# Fitting a minibinder to a DUF6869 domain

The surface covered by the binder is built from the target's amino-terminal segment, neighboring helices and the loops between them. It combines leucine and tryptophan side chains with several acidic groups. The target is a DUF6869 domain-containing protein from Xanthomonadales, and a 71-residue minibinder meets it mainly through the binder's second and third helices.

Target sequence: MPLEPELIAAWADAYIRESAKDRDRTKTSDDWWAVADLMLPKTLDNAENAWQVIHAVLARKPSDRVISVLAAGPLEDLIAAFGPEFIDRIEQAAKQDPAFRHLLGGVWKRSTDAVWARIERARGAVW

Starting binder: MKAEEVDELFVEIALFFMEEVGLSEENALLLARSFTKAFVKQVNSGVPKEEVLEQAYRGMKRLKESYERNQ

Predicted starting complex, target first:
């Protein structure tokens, strides 16, 4: 079951605070939990929460550093682990949301060839 | 870290989210799992347990404040 929207919002806020830091992440980080749990989702429920948090982060229009971390971390991990389950939604989101389309430009290939071909067609500029 | 210590931490965090924040049991358990996983990972990487615990409590408090602000 996905978390309620207010919790997703709180998670996104914590994610942005932690991801914006350019320092040793093993020390005195109040928000590290928010980043650590989005890595390498193991279940579809975890993947659904990750999807919700990714969009909540994007809606906050964060800095380029946060966008880079979001693409290379949570989104890439989601595609690698659950690409077939999310590819239709990824295509639709990229079509409807220029920020999401831009975000895909930071994702590296770690999925099957079939999923990756669809990612390449859906994305904008590679960055 | 010992399994009993992890279980006790998980329960303590879940109770915080249910009693102090007022979350549903399902949501409280989901968040407690996330915090406990992060806690264990940091302790296993060599961060002193007392420091990680203080960090976790501050993170729980910040999440509570953010949640209340977003309602």
């Amino acid at each position: 079951m996905p978390l309620e929207p207010e919790l997703i919002a709180a998670w996104a806020d914590a994610y942005i605070r932690e991801s914006a830091k350019d320092r040793d992440r093993t020390k005195t980080s109040d928000d590290w939990w928010a980043v650590a749990d989005l890595m390498l989702p193991k279940t579809l429920d975890n993947a659904e929460n990750a999807w919700q948090v990714i969009h909540a982060v994007l809606a906050r229009k964060p800095s380029d550093r946060v966008i880079s971390v979001l693409a290379a971390g949570p989104l890439e991990d989601l595609i690698a682990a659950f690409g077939p389950e999310f590819i239709d939604r990824i295509e639709q989101a990229a079509k409807q949301d220029p920020a999401f389309r831009h975000l895909l430009g930071g994702v590296w290939k770690r999925s099957t060839d079939a999923v990756w071909a669809r990612i390449e067609r859906a994305r904008g500029a590679v960055w | 870290m010992k399994a009993e210590e992890v279980d006790e931490l998980f329960v303590e965090i879940a109770l915080f989210f249910m009693e102090e924040v007022g979350l549903s049991e399902e949501n409280a358990l989901l968040l407690a799992r996330s915090f406990t996983k992060a806690f264990v990972k940091q302790v296993n990487s060599g961060v002193p347990k007392e420091e990680v615990l203080e960090q976790a409590y501050r993170g729980m408090k910040r999440l509570k404040e953010s949640y209340e602000r977003n309602q």

All structures and binding effects here are model predictions, and experiments might show something different. Every edit is made in the binder, and each mutant is compared with the parent sequence, the best design up to that point.

## The second helix and the target's tryptophans

The pair Leu30→Val and Lys41→Met, both in the second helix, is computed to be strongly favorable and gives the new parent sequence. Valine keeps leucine's contact with target Leu3, and methionine, like lysine, lies against target Trp32. Binder Arg33 also gains a salt bridge to target Asp37. An uncharged chain may suit the tryptophan ring better, but the two contributions cannot be separated.

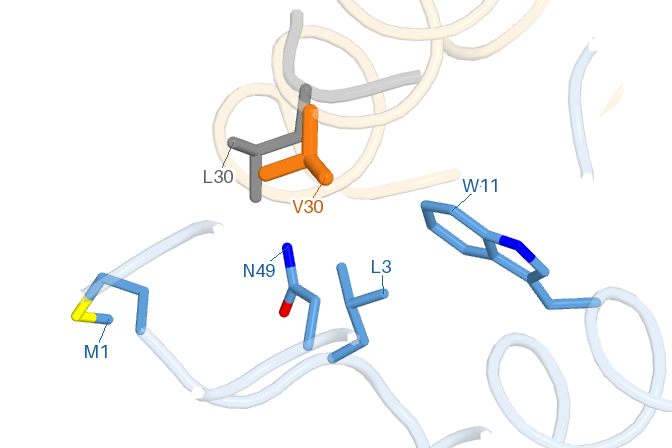
Leu30→Val is shown near target Leu3 and Trp11, with the old side chain gray, the new one orange and target residues blue. Each close-up shows one of several predicted models, with close polar atoms joined by dashes; a bond that most other predictions lack is treated as absent in the text.

Ala38→Lys, in the same helix, is computed to be strongly unfavorable and is discarded. The alanine rests on target Trp32 and Trp33, whereas the mutant cannot be placed reliably on the target. A long, charged chain probably fits poorly where a methyl group meets these rings.

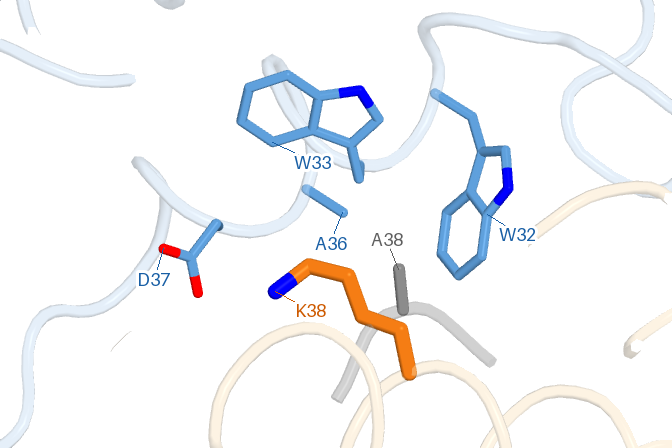
Ala38→Lys is shown with target Trp32, Trp33, Ala36 and Asp37.

Val30→Leu with Ser45→Thr is computed to be unfavorable, so the parent sequence stands. The restored leucine still touches target Leu3, and binder Met41 adds a contact with target Ala36. Neither residue at position 45, late in the second helix, engages the target consistently. The result fits a preference for valine at 30, although threonine could also be responsible.

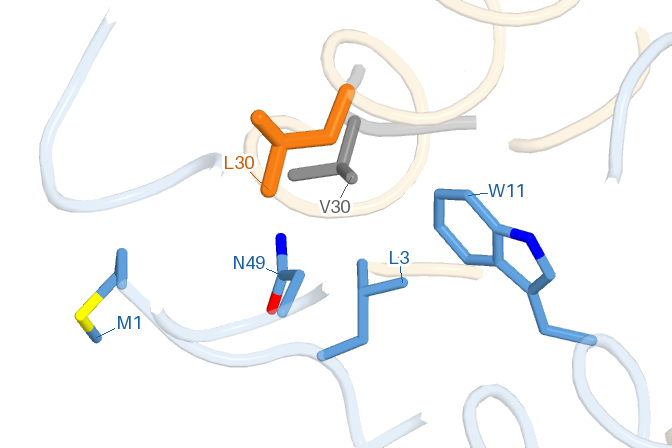
Val30→Leu is shown beside target Met1, Leu3, Trp11 and Asn49.

For Ala38→Phe the computed effect is unfavorable, and alanine stays. Phenylalanine keeps the contacts with target Trp32 and Trp33, but binder Arg33 loses its salt bridge to target Asp37. Since both a charged and an aromatic replacement fare worse, space at this position appears limited.

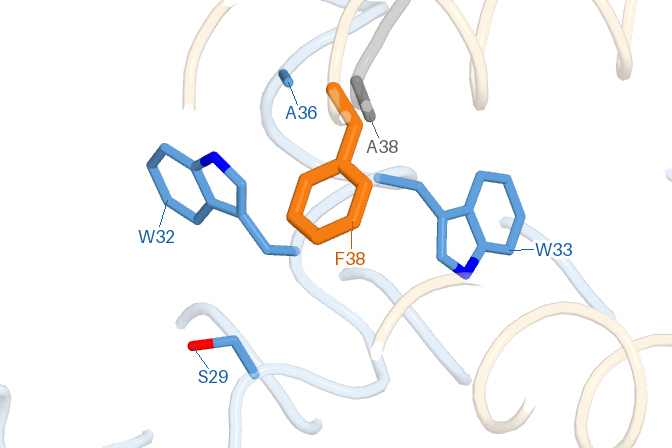
Ala38→Phe is shown with target Ser29, Trp32, Trp33 and Ala36.

## The acidic rim and the third helix

A mutant combining Asn27→Glu in the second helix with Arg58→Met in the third is computed to be highly unfavorable and is dropped. Glutamate preserves asparagine's hydrogen bond to the backbone of target Glu4, but brings a negative charge near that acidic residue and leaves target Leu3. Methionine only grazes target Asp30, with which arginine forms a salt bridge. Binder Lys37 also loses its salt bridge to target Asp37. Both edits plausibly worsen the charge match.

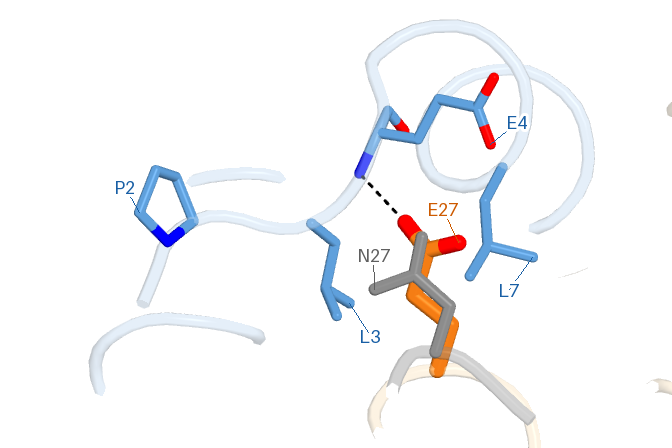
Asn27→Glu is shown among target Pro2, Leu3, Glu4 and Leu7.

Arg33→Lys and Arg62→Lys, in the second and third helices, are together computed to be roughly neutral, and the parent sequence is retained. Binder Lys33 gives up arginine's salt bridge to target Asp37. Binder Lys62 pairs with target Asp30 instead of Asp31, while staying near the like charge of target Arg17. These particular pairings seem adjustable, unless the edits offset each other.

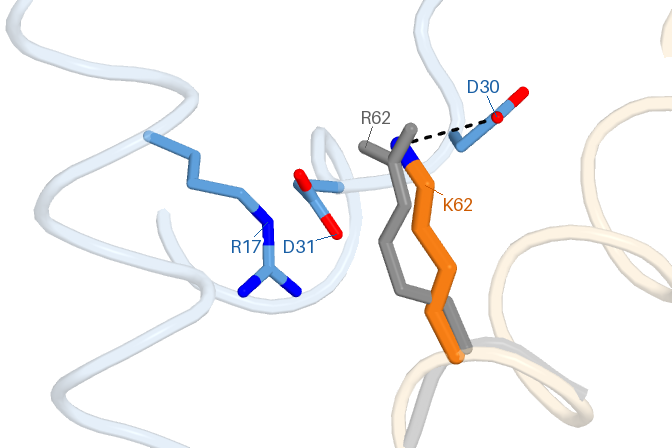
Arg62→Lys is shown with target Arg17, Asp30 and Asp31.

Lys2→Ser together with Tyr67→Leu is computed to be favorable, and both enter the parent sequence. Position 2, in the binder's opening loop, has no lasting target contact either way. In the third helix, leucine sacrifices tyrosine's hydrogen bond to target Glu4, keeps target Glu6 and Leu7, and reaches target Ala10. Binder Ser34 gains target Trp11, while binder Leu23, Lys37 and Arg62 lose, respectively, packing on target Leu7, a salt bridge to target Asp37 and packing on target Arg17. Leucine may sit more snugly on the target helix, though its effect is not isolated.

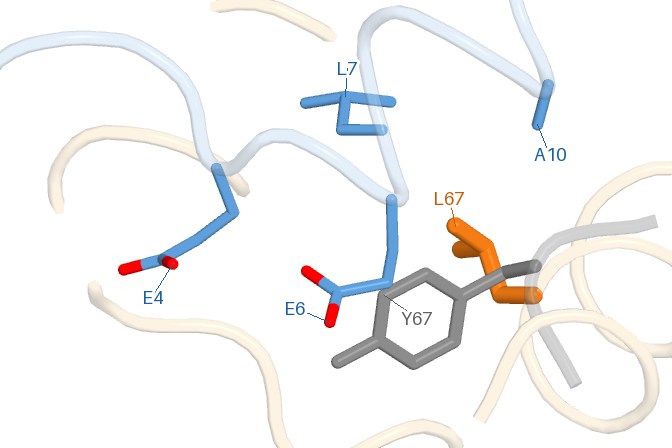
Tyr67→Leu is shown against target Glu4, Glu6, Leu7 and Ala10.

## Around target Trp33 and Asp37

Lys37→Pro is computed to be severely unfavorable and is not kept. The lysine touches target Ala36 and hydrogen-bonds to the backbone of target Met39, while the mutant has no dependable binding arrangement. Proline cannot supply that bond and, lacking a backbone amide hydrogen, probably distorts the second helix.

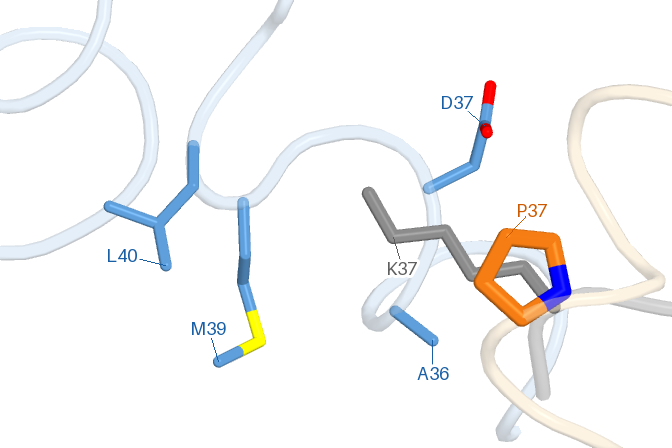
Lys37→Pro is overlaid on the parent's pose near target Ala36, Asp37, Met39 and Leu40.

The computed effect of Lys37→Leu with Leu63→Lys is strongly unfavorable, leaving the parent sequence unchanged. No reliable complex emerges. Leucine suits a helix but cannot make lysine's hydrogen bond to target Met39, and the third-helix edit puts a charge where leucine covers target Trp33. Either could explain the result.

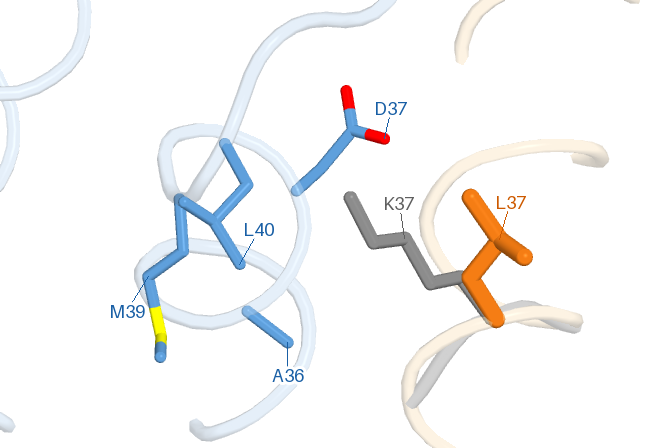
Lys37→Leu is overlaid on the parent's pose beside target Ala36, Asp37, Met39 and Leu40.

Phe35→Tyr with Asn70→Leu is computed to be very unfavorable and is set aside. In the parent sequence, the phenylalanine lies on target Trp33, and the asparagine, at the end of the third helix, only brushes target Glu6, Ala9 and Ala10. The mutant's placement is uncertain. Tyrosine's hydroxyl may be hard to accommodate in a nonpolar contact, but leucine's role is unresolved.

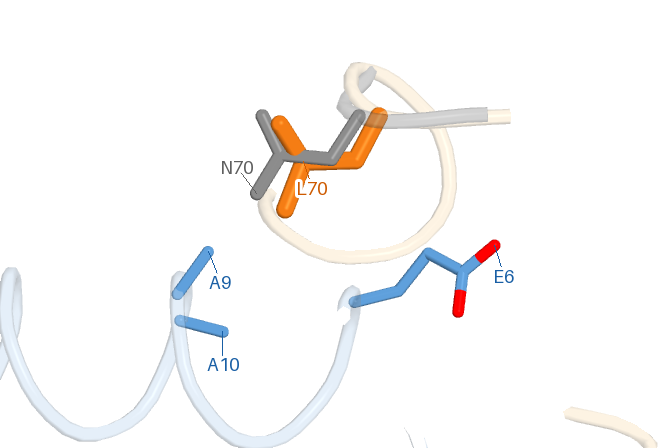
Asn70→Leu is shown near target Glu6, Ala9 and Ala10.

Combining Glu26→Asp and Leu63→Asn is computed to be strongly unfavorable, and neither is carried forward. The glutamate, early in the second helix, touches target Met1 and hydrogen-bonds to its backbone, which the shorter aspartate might not reach. Asparagine replaces a hydrophobic partner of target Trp33 with a polar one. These explanations are tentative because the mutant finds no convincing pose.

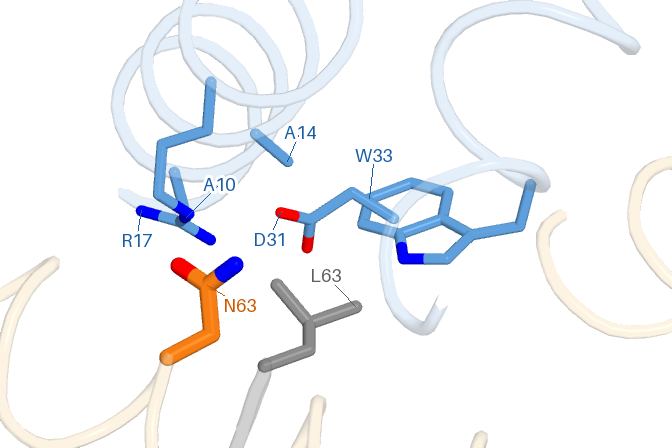
Leu63→Asn is overlaid on the parent's pose near target Ala10, Arg17 and Trp33.

Ser34→Gln paired with Ala38→Lys is computed to be highly unfavorable and is rejected. Both enlarge small second-helix residues, the serine facing target Trp11 and Asp37 and the alanine facing target Trp32 and Trp33. No trustworthy pose results. Lysine at 38 has that effect alone in an earlier parent sequence, so little can be concluded about glutamine.

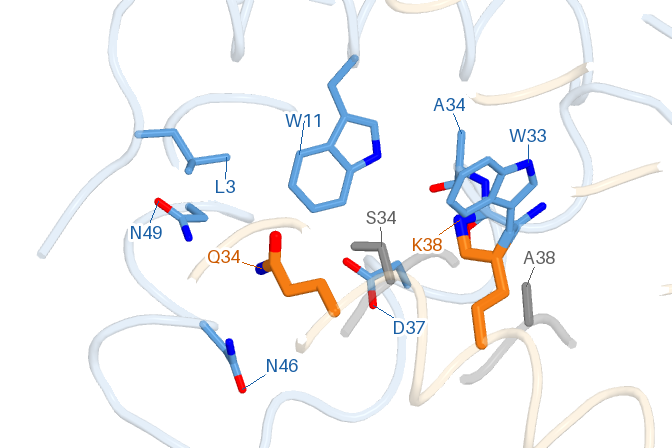
Ser34→Gln and Ala38→Lys are shown with target residues including Trp11, Trp33 and Asp37.

## The hydrophobic patch and its margins

Leu31→Phe with Leu67→Asn is computed to be strongly unfavorable, so both leucines remain. In the second helix, phenylalanine keeps target Leu7, Trp11 and Trp33 and adds target Leu3. Asparagine retains target Leu7 but lets go of target Glu6 and Ala10. Binder Leu23 regains target Leu7, while binder Asn27 loses its hydrogen bond to the target Glu4 backbone and binder Ser34 leaves target Trp11. The larger ring may displace its neighbors, or asparagine may cover the target helix poorly.

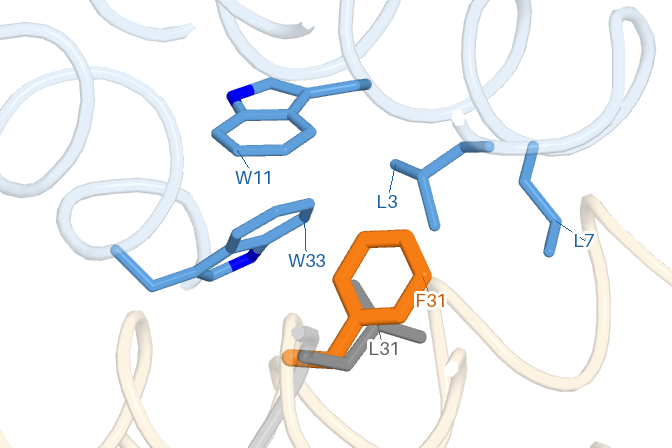
Leu31→Phe is shown among target Leu3, Leu7, Trp11 and Trp33.

Ser34→Ala is computed to be strongly favorable and joins the parent sequence. Alanine touches the same target residues, Trp11 and Asp37, while binder Lys37 gains packing on target Asp37 and binder Met41 on target Ala36. Here the gain belongs to a single edit. Removing the hydroxyl probably eases burial beside the tryptophan, and alanine's high helix propensity may also help.

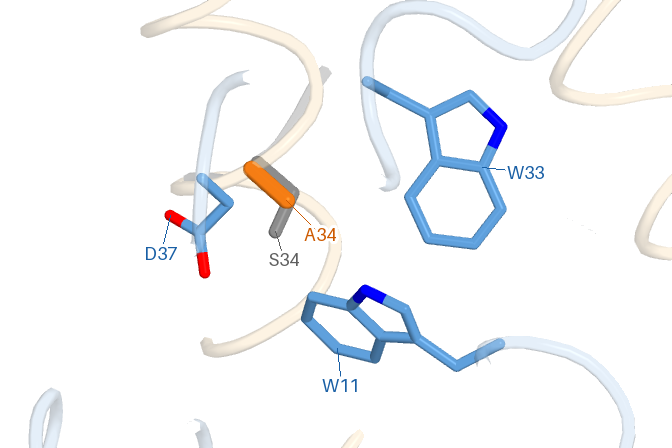
Ser34→Ala is shown with target Trp11, Trp33 and Asp37.

For Glu26→Gln with Gly59→Leu, the computed effect is very unfavorable, and the parent sequence is kept. Glutamine preserves the contact with target Met1. In the third helix, glycine lightly touches target Asp30 and Trp33, whereas leucine presses on Asp30. Binder Asn27 gains packing on target Glu4, but binder Leu31 loses target Trp11 and binder Arg58 loses packing on target Asp30. Added bulk at 59 may shift the binder, although the lost charge at 26 could contribute.

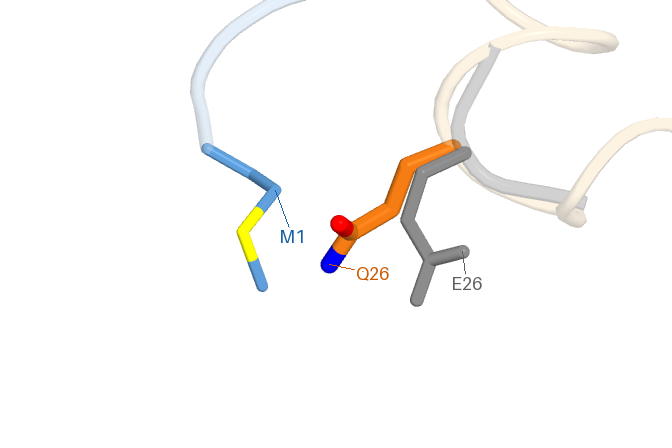
Glu26→Gln is shown beside target Met1.

Phe35→Tyr combined with Gly59→Arg is computed to be strongly unfavorable and is not adopted. Both positions border target Trp33, and the mutant has no well-defined pose. Arginine might complement target Asp30, yet there may be no room for it. Because tyrosine also appears in an earlier unfavorable pair, neither edit can be singled out.

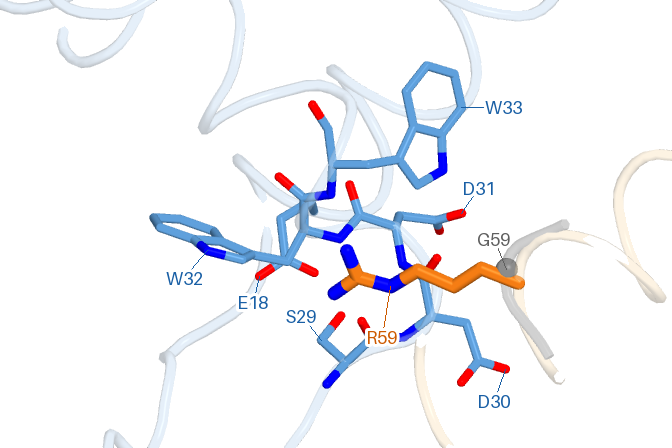
Gly59→Arg is overlaid on the parent's pose near target Asp30, Asp31 and Trp33.

## The whole interface

The best design carries Lys2→Ser, Leu30→Val, Ser34→Ala, Lys41→Met and Tyr67→Leu. Together these edits are computed to be strongly favorable relative to the starting binder, and the interface is predicted with confidence.

Final binder: MSAEEVDELFVEIALFFMEEVGLSEENALVLARAFTKAFVMQVNSGVPKEEVLEQAYRGMKRLKESLERNQ

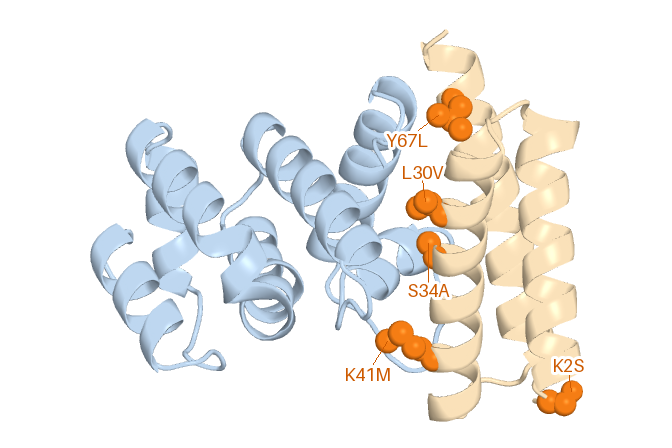
The final complex is shown with the target pale blue, the binder pale orange and side chains that differ from the start as orange spheres.

## What the target wants from a binder

The predictions favor a compact, nonpolar face. Binder Val30, Leu31, Phe35 and Leu63 cover target Leu3, Leu7, Trp11 and Trp33, with binder Met41 on target Ala36 and binder Leu67 along target Glu6 and Ala10. The clearest preferences are for alanine at binder positions 34 and 38, directly against the tryptophans.

Around this face, the predictions favor polar groups matched to the target's backbone and acids. Binder Asn27 and Lys37 hydrogen-bond to the backbone of target Glu4 and Met39. Binder Arg33, Arg58 and Arg62 pair with target Asp37, Asp30 and Asp31, and lysines at 33 and 62 are tolerated together.

Single edits argue against bulk at binder position 38 and proline at 37. Paired edits suggest, less firmly, avoiding large residues at 31 and 59, tyrosine at 35, polar residues at 63, asparagine at 67, an acid at 27 and loss of the positive charge at 58.